The target was a YolD-like family protein from Bacillaceae, with the sequence: MKDRGIMKWMPAFIQPEQMKMMKEAQADYYKLEKPVLDEHEIEEINSTILEAIEFTQEVTVTYFENGSFKPCMGYIHFLDQYNKHIRVMDKFEEVHRIKFEDIINVQII

The starting binder was an antibody Fv, numbered sequentially along each chain: VH: QVQLVQSGAEVKKPGSSVKVSCRASGGTFKSLIISWVRQAPGQGLEWMGGINISSGLAHYAQKFQGRVTITADASTSTAYMELSSLRSEDTAVYYCARRHFPIIVSESFKDRDKPYWGQGTLVTVSS VL: AIRMTQSPSSVSASVGDRVTITCRASQSDDYSLAWYQQKPGKAPKLLIYSASSLQSGVPSRFSGSGSGTDFTLTISSLQPEDFATYYCQQNLGLRMTFGPGTKVDIK

Structure prediction before any mutation:
Amino acid sequence: MKDRGIMKWMPAFIQPEQMKMMKEAQADYYKLEKPVLDEHEIEEINSTILEAIEFTQEVTVTYFENGSFKPCMGYIHFLDQYNKHIRVMDKFEEVHRIKFEDIINVQII
Amino acid sequence: QVQLVQSGAEVKKPGSSVKVSCRASGGTFKSLIISWVRQAPGQGLEWMGGINISSGLAHYAQKFQGRVTITADASTSTAYMELSSLRSEDTAVYYCARRHFPIIVSESFKDRDKPYWGQGTLVTVSS
Amino acid sequence: AIRMTQSPSSVSASVGDRVTITCRASQSDDYSLAWYQQKPGKAPKLLIYSASSLQSGVPSRFSGSGSGTDFTLTISSLQPEDFATYYCQQNLGLRMTFGPGTKVDIK
């Protein structure tokens, strides 16, 4: 004989294992393909990076990570051509390293 | 295929100004940095400065700061270089060039990621 | 500012000779280094980009090598049309720097 208190409560509760499965299925459902950048997009990104450094302009960097696009806002304070990444300092003074290969767009604010 | 086409040769008197144009054609450009390089007779190549046509932000070699003005018209993909207070030593061929950008590289267009040069504009300064 | 040197400043050579031109830069940027050929009265012509990549339409007798601050242009068997001045070129951010040039003359 089932407890009526448990039945009234159970419809609003999702077990930890089901929650994990739902999160994993949701993540897979929204995965995107990495876009292929054309010549003009790459030219624009490259010139914008150099311009933003030269003139100290705040940017939004859009990068691709694990099936999704992610934004990073701040100032490009270092271009590391040897290790092939940019270093972006955000408004919290945290430094983010974004690999050249993962950059999708750079836009001056 | 990208082409840079410059305005024609000019003869100028000392103390005057010259304005050379450089039009980019053969495609649609979202952002384009044009560099200006000159060569006096019997001399090497000398970078003067450049501009991002889309932003209109110009940058200059220290030697030319204050005498050269570089501007752009984004609607026509055209850059302009104006050199003032001309002297006889400013006699040179003036080139525009598309900058090569070795930050992000795609396998799909290695052959397209290269600099392009205009045909050159002879500016002669004589009295 | 980047300083660039080229060696030799000139060379006298015969058709069929192997010619080697060196370029030294004050800062490393192997990816941006280019080699240009220029004949009198003509615009510079790109030969090599990204230190070692041969431009389309350039004969295979031209090759580029090197890394760091030291780079080499080699003409394996000099032809009559190769008598010209050769320039190396490097970027520092938005700024361009050219070497002083190497003149290759008929011996």
């Amino acid at each position: 004989m089932k407890d009526r208190g448990i039945m009234k409560w159970m419809p609003a509760f999702i077990q930890p294992e089901q929650m994990k499965m739902m999160k994993e299925a949701q993540a897979d459902y929204y995965k995107l393909e990495k876009p292929v950048l054309d010549e003009h997009e790459i030219e624009e990104i490259n010139s914008t990076i150099l311009e933003a450094i030269e003139f100290t302009q705040e940017v939004t960097v859009t990068y691709f990570e694990n099936g999704s696009f992610k934004p990073c806002m701040g100032y490009i304070h270092f271009l590391d051509q040897y290790n092939k990444h940019i270093r972006v300092m955000d408004k919290f003074e945290e430094v983010h390293r974004i690999k050249f290969e993962d950059i999708i767009n750079v836009q001056i604010i | 295929q990208v082409q840079l086409v410059q305005s024609g040769a000019e003869v100028k008197k000392p103390g005057s100004s010259v304005k050379v144009s450089c039009r980019a054609s053969g495609g649609t450009f979202k952002s384009l940095i044009i560099s200006w390089v000159r060569q006096a007779p019997g001399q090497g190549l000398e970078w003067m400065g450049g501009i991002n046509i889309s932003s209109g932000l110009a940058h200059y070699a220290q030697k030319f700061q204050g005498r050269v003005t570089i501007t752009a018209d984004a609607s026509t993909s055209t850059a302009y270089m104006e050199l003032s207070s001309l002297r006889s030593e400013d006699t040179a061929v003036y080139y525009c060039a598309r900058r090569h950008f070795p930050i992000i590289v795609s396998e799909s267009f290695k052959d397209r990621d290269k600099p392009y040069w205009g045909q050159g504009t002879l500016v002669t300064v004589s009295s | 500012a980047i300083r660039m040197t080229q060696s030799p400043s000139s060379v006298s050579a015969s058709v069929g000779d192997r010619v080697t031109i060196t370029c030294r830069a004050s800062q490393s940027d192997d990816y941006s280094l280019a080699w240009y050929q220029q004949k009198p009265g003509k615009a510079p012509k790109l030969l090599i980009y990204s230190a070692s990549s041969l431009q389309s339409g350039v004969p295979s007798r031209f090759s580029g090598s090197g890394s760091g601050t030291d780079f080499t242009l080699t003409i394996s068997s000099l032809q009559p049309e190769d008598f010209a001045t050769y320039y190396c070129q490097q970027n520092l951010g938005l700024r361009m720097t050219f070497g002083p040039g190497t003149k290759v003359d008929i011996k």

The site lay mainly along a helical stretch of the target, where the acidic Glu39, Glu43, Glu44, Glu51 and Glu54 were interspersed with the polar Asn46 and Ser47 and the hydrophobic Ile42, Leu50 and Phe55. Target Leu79 and Phe100 extended the nonpolar surface. Heavy-chain CDR-H3 covered much of this face, with CDR-H1, CDR-H2 and light-chain CDR-L3 alongside. All structures and outcomes here were computed from modelled complexes, not measured. Each round altered the template, the best design up to that point.

## Round 1

Changing heavy-chain Ser31 to Thr and light-chain Asp30 to Gln improved the modelled interface. Thr31 stayed against target Glu44 but lost the hydrogen bond to Ser47, while Gln30 only grazed target Gln81. Removing a negative charge may have suited this acidic target, although neither change was tested alone. Both entered the template.

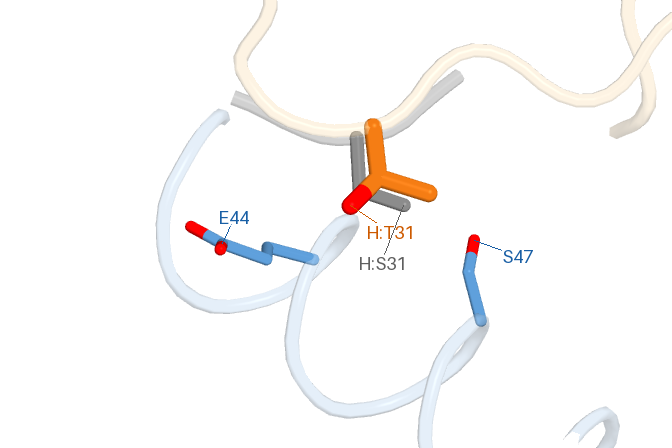
Heavy-chain Ser31 to Thr beside target Glu44 and Ser47, with the old side chain gray, the new one orange and target residues blue. The close-ups each come from a single predicted structure, whose polar contacts are dashed; the description keeps to bonds found in a majority of the models.

## Round 2

Heavy-chain Ile104 to Val with light-chain Leu94 to Tyr was predicted to diminish binding. The pose shifted, and Val104 kept its backbone hydrogen bond to target Asn46 but exchanged the pocket around Ile42, Ile45 and Phe100 for Leu50, Leu79 and Gln81. Tyr94 left target Leu50 for Glu51 and Phe55. The new packing apparently did not compensate for the old.

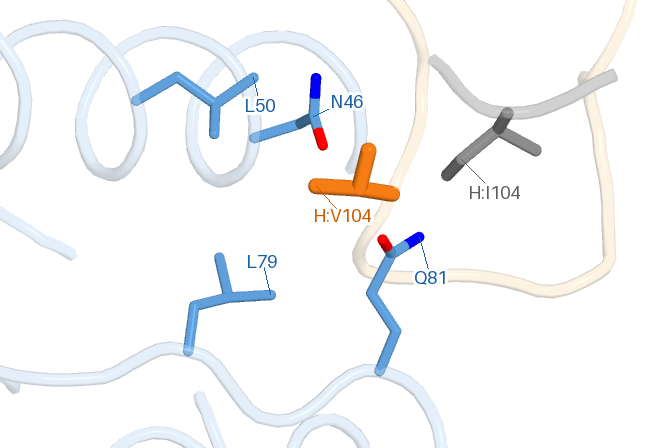
Heavy-chain Ile104 to Val with target Asn46, Leu50, Leu79 and Gln81, the old binder overlaid on the new pose.

## Round 3

With heavy-chain Thr28 and Leu57 both changed to Glu, the design ranked far worse. No reliable pose emerged. Leu57 had rested against target Glu51 and Phe55, so a carboxylate there plausibly replaced hydrophobic packing with repulsion. Thr28 had only brushed target His40.

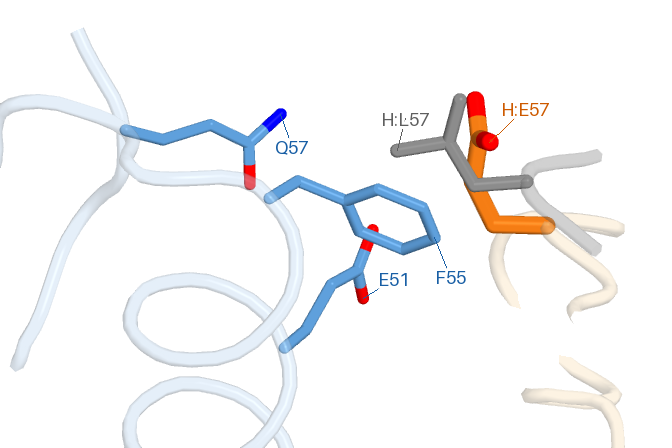
Heavy-chain Leu57 to Glu with target Glu51, Phe55 and Gln57.

## Round 4

The predicted effect of heavy-chain His59 to Ile, heavy-chain Ile104 to Met and light-chain Arg95 to Lys was strongly negative. Ile59 added contact with target Phe55, and Lys95 preserved the salt bridge to Glu54. Met104, however, lost its packing against target Ile42, Asn46 and Phe100, suggesting that an unbranched, flexible side chain fitted this pocket less well.

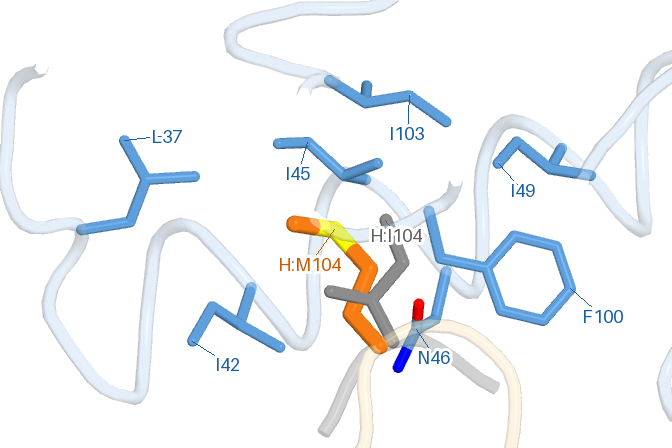
Heavy-chain Ile104 to Met among target Ile42, Ile45, Asn46 and Phe100.

## Round 5

Heavy-chain Phe29 to Ser, Leu57 to Val and Phe101 to Ala together ranked far worse. The complex could not be modelled with confidence. Phe29 had made no stable target contact, but Leu57 had covered target Phe55 and Phe101 had covered Leu50, so shrinking both probably removed useful hydrophobic surface.

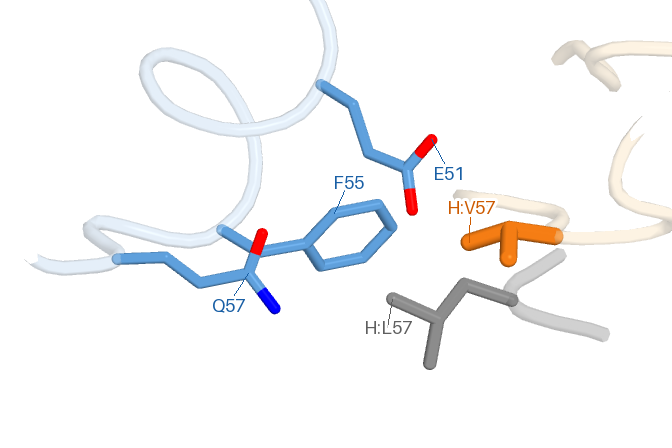
Heavy-chain Leu57 to Val with target Glu51, Phe55 and Gln57.

## Round 6

The modelled interface deteriorated when heavy-chain Asn52 was changed to Ile and Ile104 to Val. Ile52 lay against target Leu50 and Glu51 but could not hydrogen-bond to the glutamate, and in the shifted pose heavy-chain Ser55 lost its bond to Glu51 too. Val104 again gave up target Ile42 and Ile45. Either loss could have contributed.

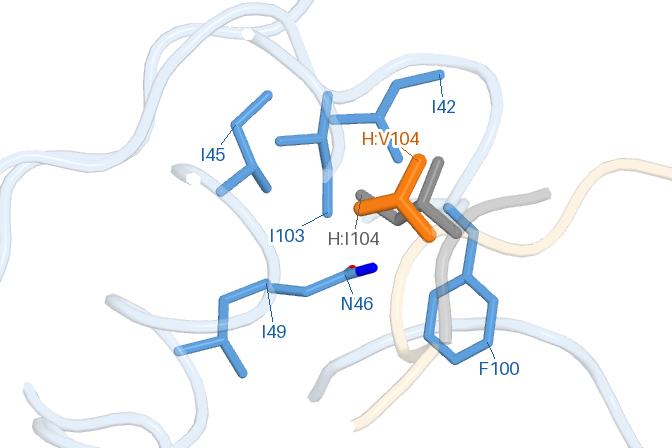
Heavy-chain Ile104 to Val near target Ile42, Ile45, Asn46 and Phe100.

## Round 7

A variant with heavy-chain Leu57 to Ala and light-chain Tyr31 to Trp was predicted to bind more weakly. Ala57 still touched target Glu51 and Phe55, though with less surface to offer. Trp31 lay against target Ile53, Phe78 and Leu79, whereas the tyrosine had met Tyr82. These new contacts brought no net benefit, and the cause of the decline remained unclear.

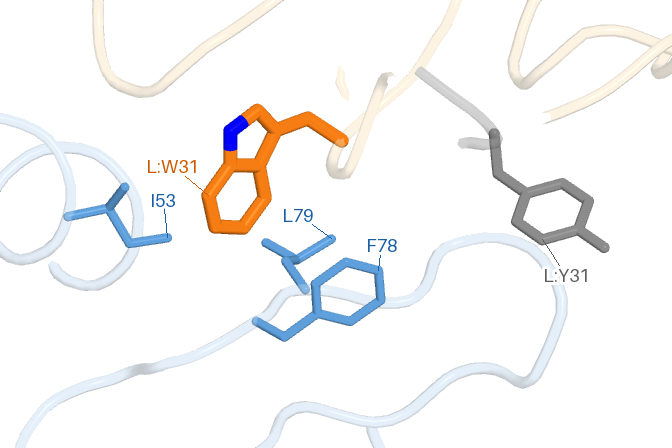
Light-chain Tyr31 to Trp with target Ile53, Phe78 and Leu79, the old binder overlaid on the new pose.

## Round 8

Heavy-chain Ser54 to Asn, heavy-chain Asp113 to Asn and light-chain Leu92 to Arg were together predicted to boost binding. None of these positions contacted the target consistently, before or after. Nearby, heavy-chain Phe101 gained packing against target Glu43 and Asn46, and heavy-chain Pro102 against Leu50. The benefit may have come from this loop adjustment or from a more positive overall charge. All three changes were carried forward.

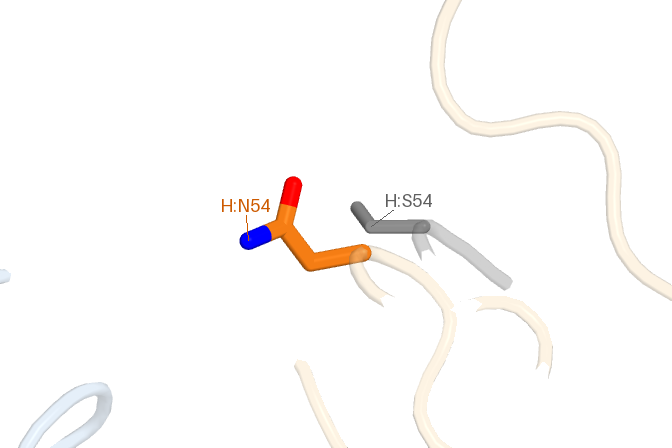
Heavy-chain Ser54 to Asn, with no target residue near enough to be drawn.

## Round 9

Changing heavy-chain Arg98 to Ile and Ser106 to Asp had a strongly negative predicted effect. Arg98 had formed a salt bridge with target Glu43, whereas Ile98 made no lasting contact. Asp106, like the serine, only skimmed target Ile42. Both changes made the binder more negative, a likely liability against this surface.

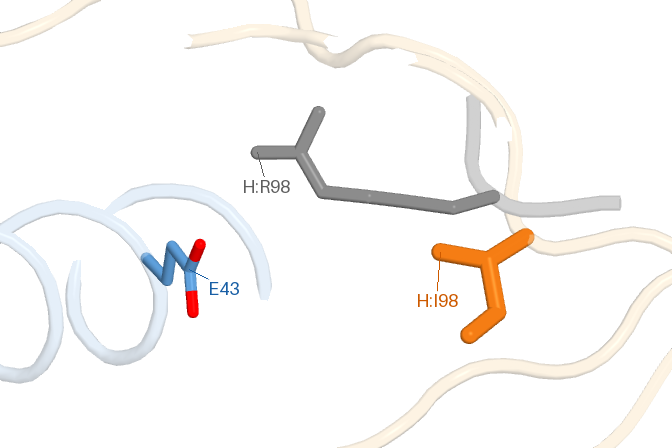
Heavy-chain Arg98 to Ile with target Glu43.

## Round 10

Heavy-chain Leu57 to Glu, combined with heavy-chain Phe109 to His, ranked far worse. His109 retained contact with target Glu39 and Ile42 and added a hydrogen bond to the Leu37 backbone. Glu57, however, placed its charge close to target Glu51, supporting the repulsion inferred in round 3.

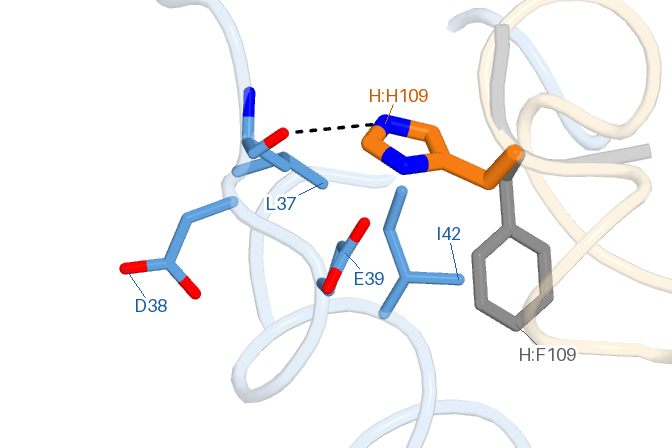
Heavy-chain Phe109 to His with target Leu37, Asp38, Glu39 and Ile42.

## Round 11

Heavy-chain Phe29 to Leu, heavy-chain Ile103 to Gln and light-chain Ser32 to Arg were predicted to diminish binding greatly. Ile103 had contacted target Asn46, Ile49, Leu79 and Phe100, but Gln103 held none of them, perhaps because its amide suited this largely nonpolar patch poorly. Leu29 made only glancing contacts, and Arg32 settled against target Gln81.

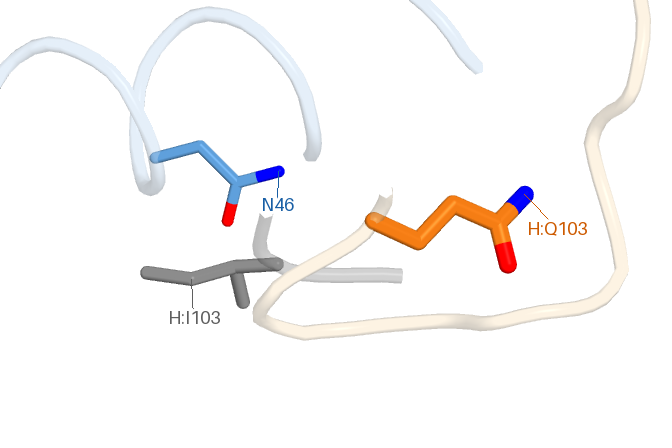
Heavy-chain Ile103 to Gln with target Asn46, the old binder overlaid on the new pose.

## Round 12

With heavy-chain Leu57 changed to Lys and Pro102 to Tyr, the design was predicted to bind more weakly. Lys57 remained against target Glu51 and Phe55 without forming a salt bridge, and Tyr102 kept the proline's partners, Leu50 and Leu79. The contacts therefore did not explain the decline, although losing proline may have loosened the loop.

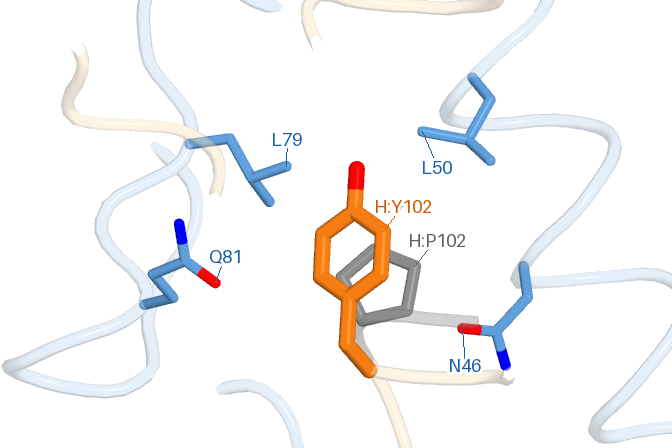
Heavy-chain Pro102 to Tyr with target Asn46, Leu50, Leu79 and Gln81.

## Round 13

Heavy-chain Ile103 to Val with light-chain Asp29 to Ile had a positive predicted effect. Val103 retained only a faint contact with target Asn46, and Ile29 made no steady contact. The pose shifted, however, and heavy-chain Ile104 gained a backbone hydrogen bond to target Asn46 and packing against Leu50. This rearrangement, or the removal of another carboxylate, may have accounted for the gain. The variant became the template.

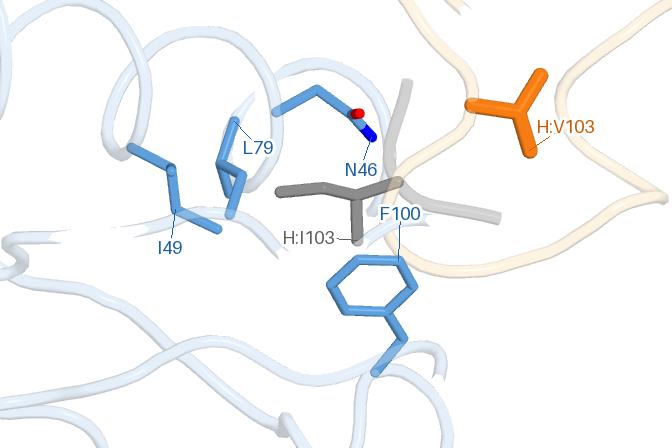
Heavy-chain Ile103 to Val with target Asn46, Ile49, Leu79 and Phe100.

## Round 14

Heavy-chain Arg98 to Tyr, light-chain Tyr31 to Phe and light-chain Leu94 to Phe made the modelled interface deteriorate. Neither of the first two positions engaged the target in this template or the variant. Phe94 kept target Phe55 and added Glu51 and a backbone hydrogen bond to Glu54. The contacts offered little explanation, though a positive charge had been removed.

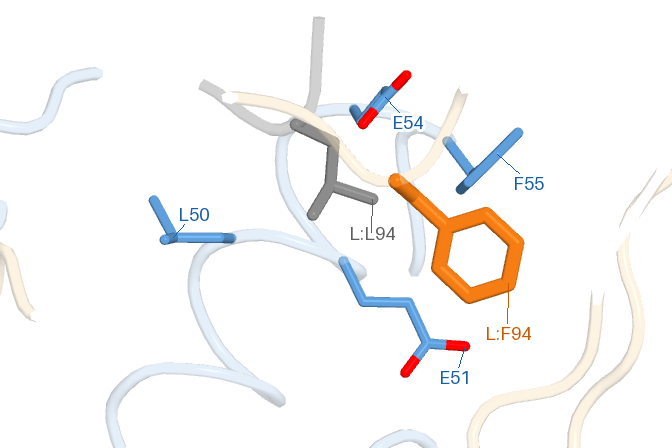
Light-chain Leu94 to Phe with target Leu50, Glu51, Glu54 and Phe55.

## Round 15

Heavy-chain Phe29 to Ser and Ser108 to Ala left predicted binding essentially unchanged. Ser29 merely grazed target His40 and Glu43, and position 108 stayed out of contact. This tolerance suggested that the decline in round 5 owed more to the other two changes, although the template then was different. Neither change was retained.

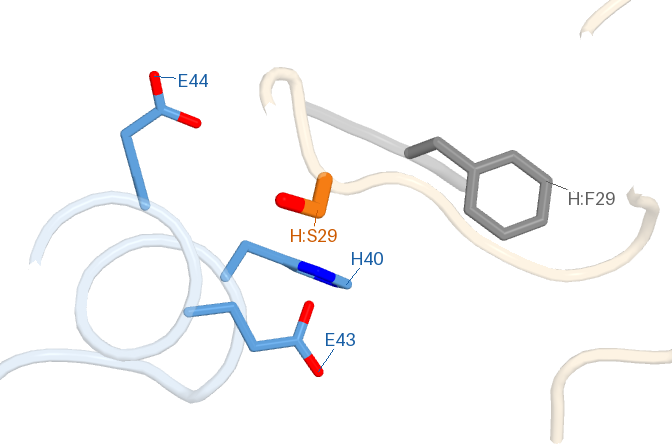
Heavy-chain Phe29 to Ser near target His40, Glu43 and Glu44.

## Round 16

Light-chain Leu94 to Asp with Arg95 to Tyr ranked far worse. No dependable pose was obtained. Leu94 had packed against target Phe55 and Arg95 had paired with Glu54, so the changes presumably removed both interactions while bringing an acid close to the glutamate.

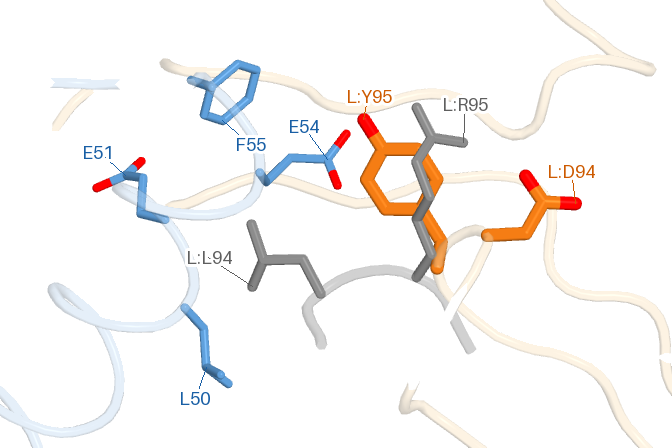
Light-chain Leu94 to Asp and Arg95 to Tyr, overlaid on the earlier pose with target Leu50, Glu51, Glu54 and Phe55.

## Round 17

Heavy-chain Thr28 to Trp and Arg112 to Lys were predicted to weaken binding sharply. Trp28 lay against target His40 and Glu43, and Lys112 maintained the salt bridge to Glu39. Heavy-chain Ile104, however, lost its backbone hydrogen bond to target Asn46, hinting that one or both changes disturbed the seating of CDR-H3.

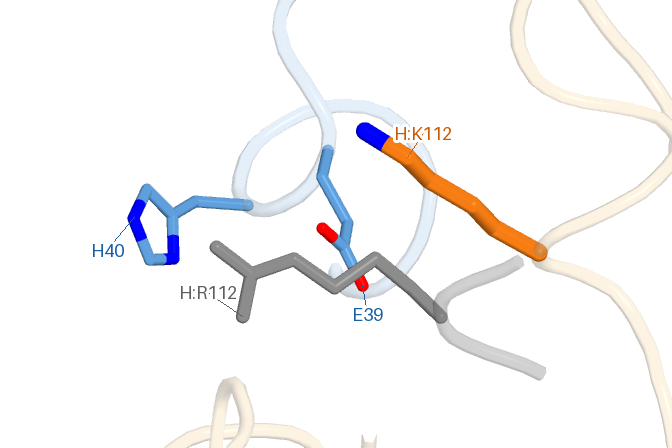
Heavy-chain Arg112 to Lys with target Glu39 and His40.

## The final design

The round 13 design was the best overall and ranked far better than the start, with a confidently modelled interface. It carried heavy-chain Thr31, Asn54, Val103 and Asn113, and light-chain Ile29, Gln30 and Arg92.

Its sequence was: VH: QVQLVQSGAEVKKPGSSVKVSCRASGGTFKTLIISWVRQAPGQGLEWMGGININSGLAHYAQKFQGRVTITADASTSTAYMELSSLRSEDTAVYYCARRHFPVIVSESFKDRNKPYWGQGTLVTVSS VL: AIRMTQSPSSVSASVGDRVTITCRASQSIQYSLAWYQQKPGKAPKLLIYSASSLQSGVPSRFSGSGSGTDFTLTISSLQPEDFATYYCQQNRGLRMTFGPGTKVDIK

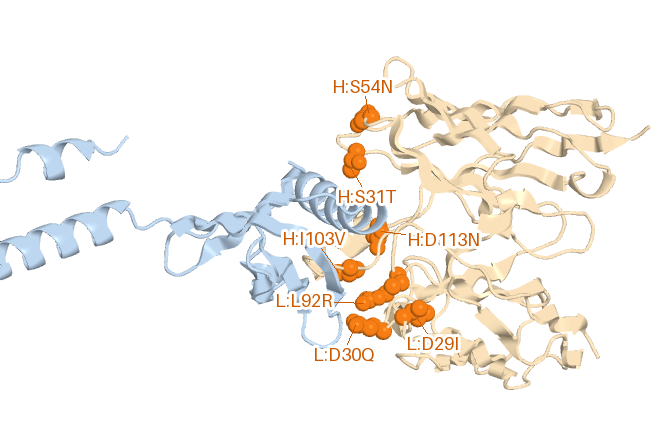
The final complex, with the target pale blue, the binder pale orange and side chains differing from the start as orange spheres.

The predictions favored a hydrophobic centre flanked by partners for the target's glutamates. Heavy-chain Phe101, Pro102 and Ile104 covered target Leu50, with Ile104 also reaching Leu79 and hydrogen-bonding through its backbone to Asn46. Heavy-chain Phe109 covered target Ile42, while heavy-chain His59 and light-chain Leu94 met Phe55. At the flanks, heavy-chain Arg112 paired with target Glu39, light-chain Arg95 paired with Glu54, and the small polar heavy-chain Asn52 and Ser55 hydrogen-bonded to Glu51.

Because changes were always combined, individual preferences remained inferences. Every improvement removed an aspartate that made no steady target contact, so the predictions favored a less acidic binder. They also favored keeping heavy-chain Leu57 and Ile104, a nonpolar residue at heavy-chain 103, and arginine over lysine in the salt bridges. They disfavored new carboxylates, especially facing target Glu51 or Glu54, and larger aromatic side chains, whose added contacts never came with a better ranking.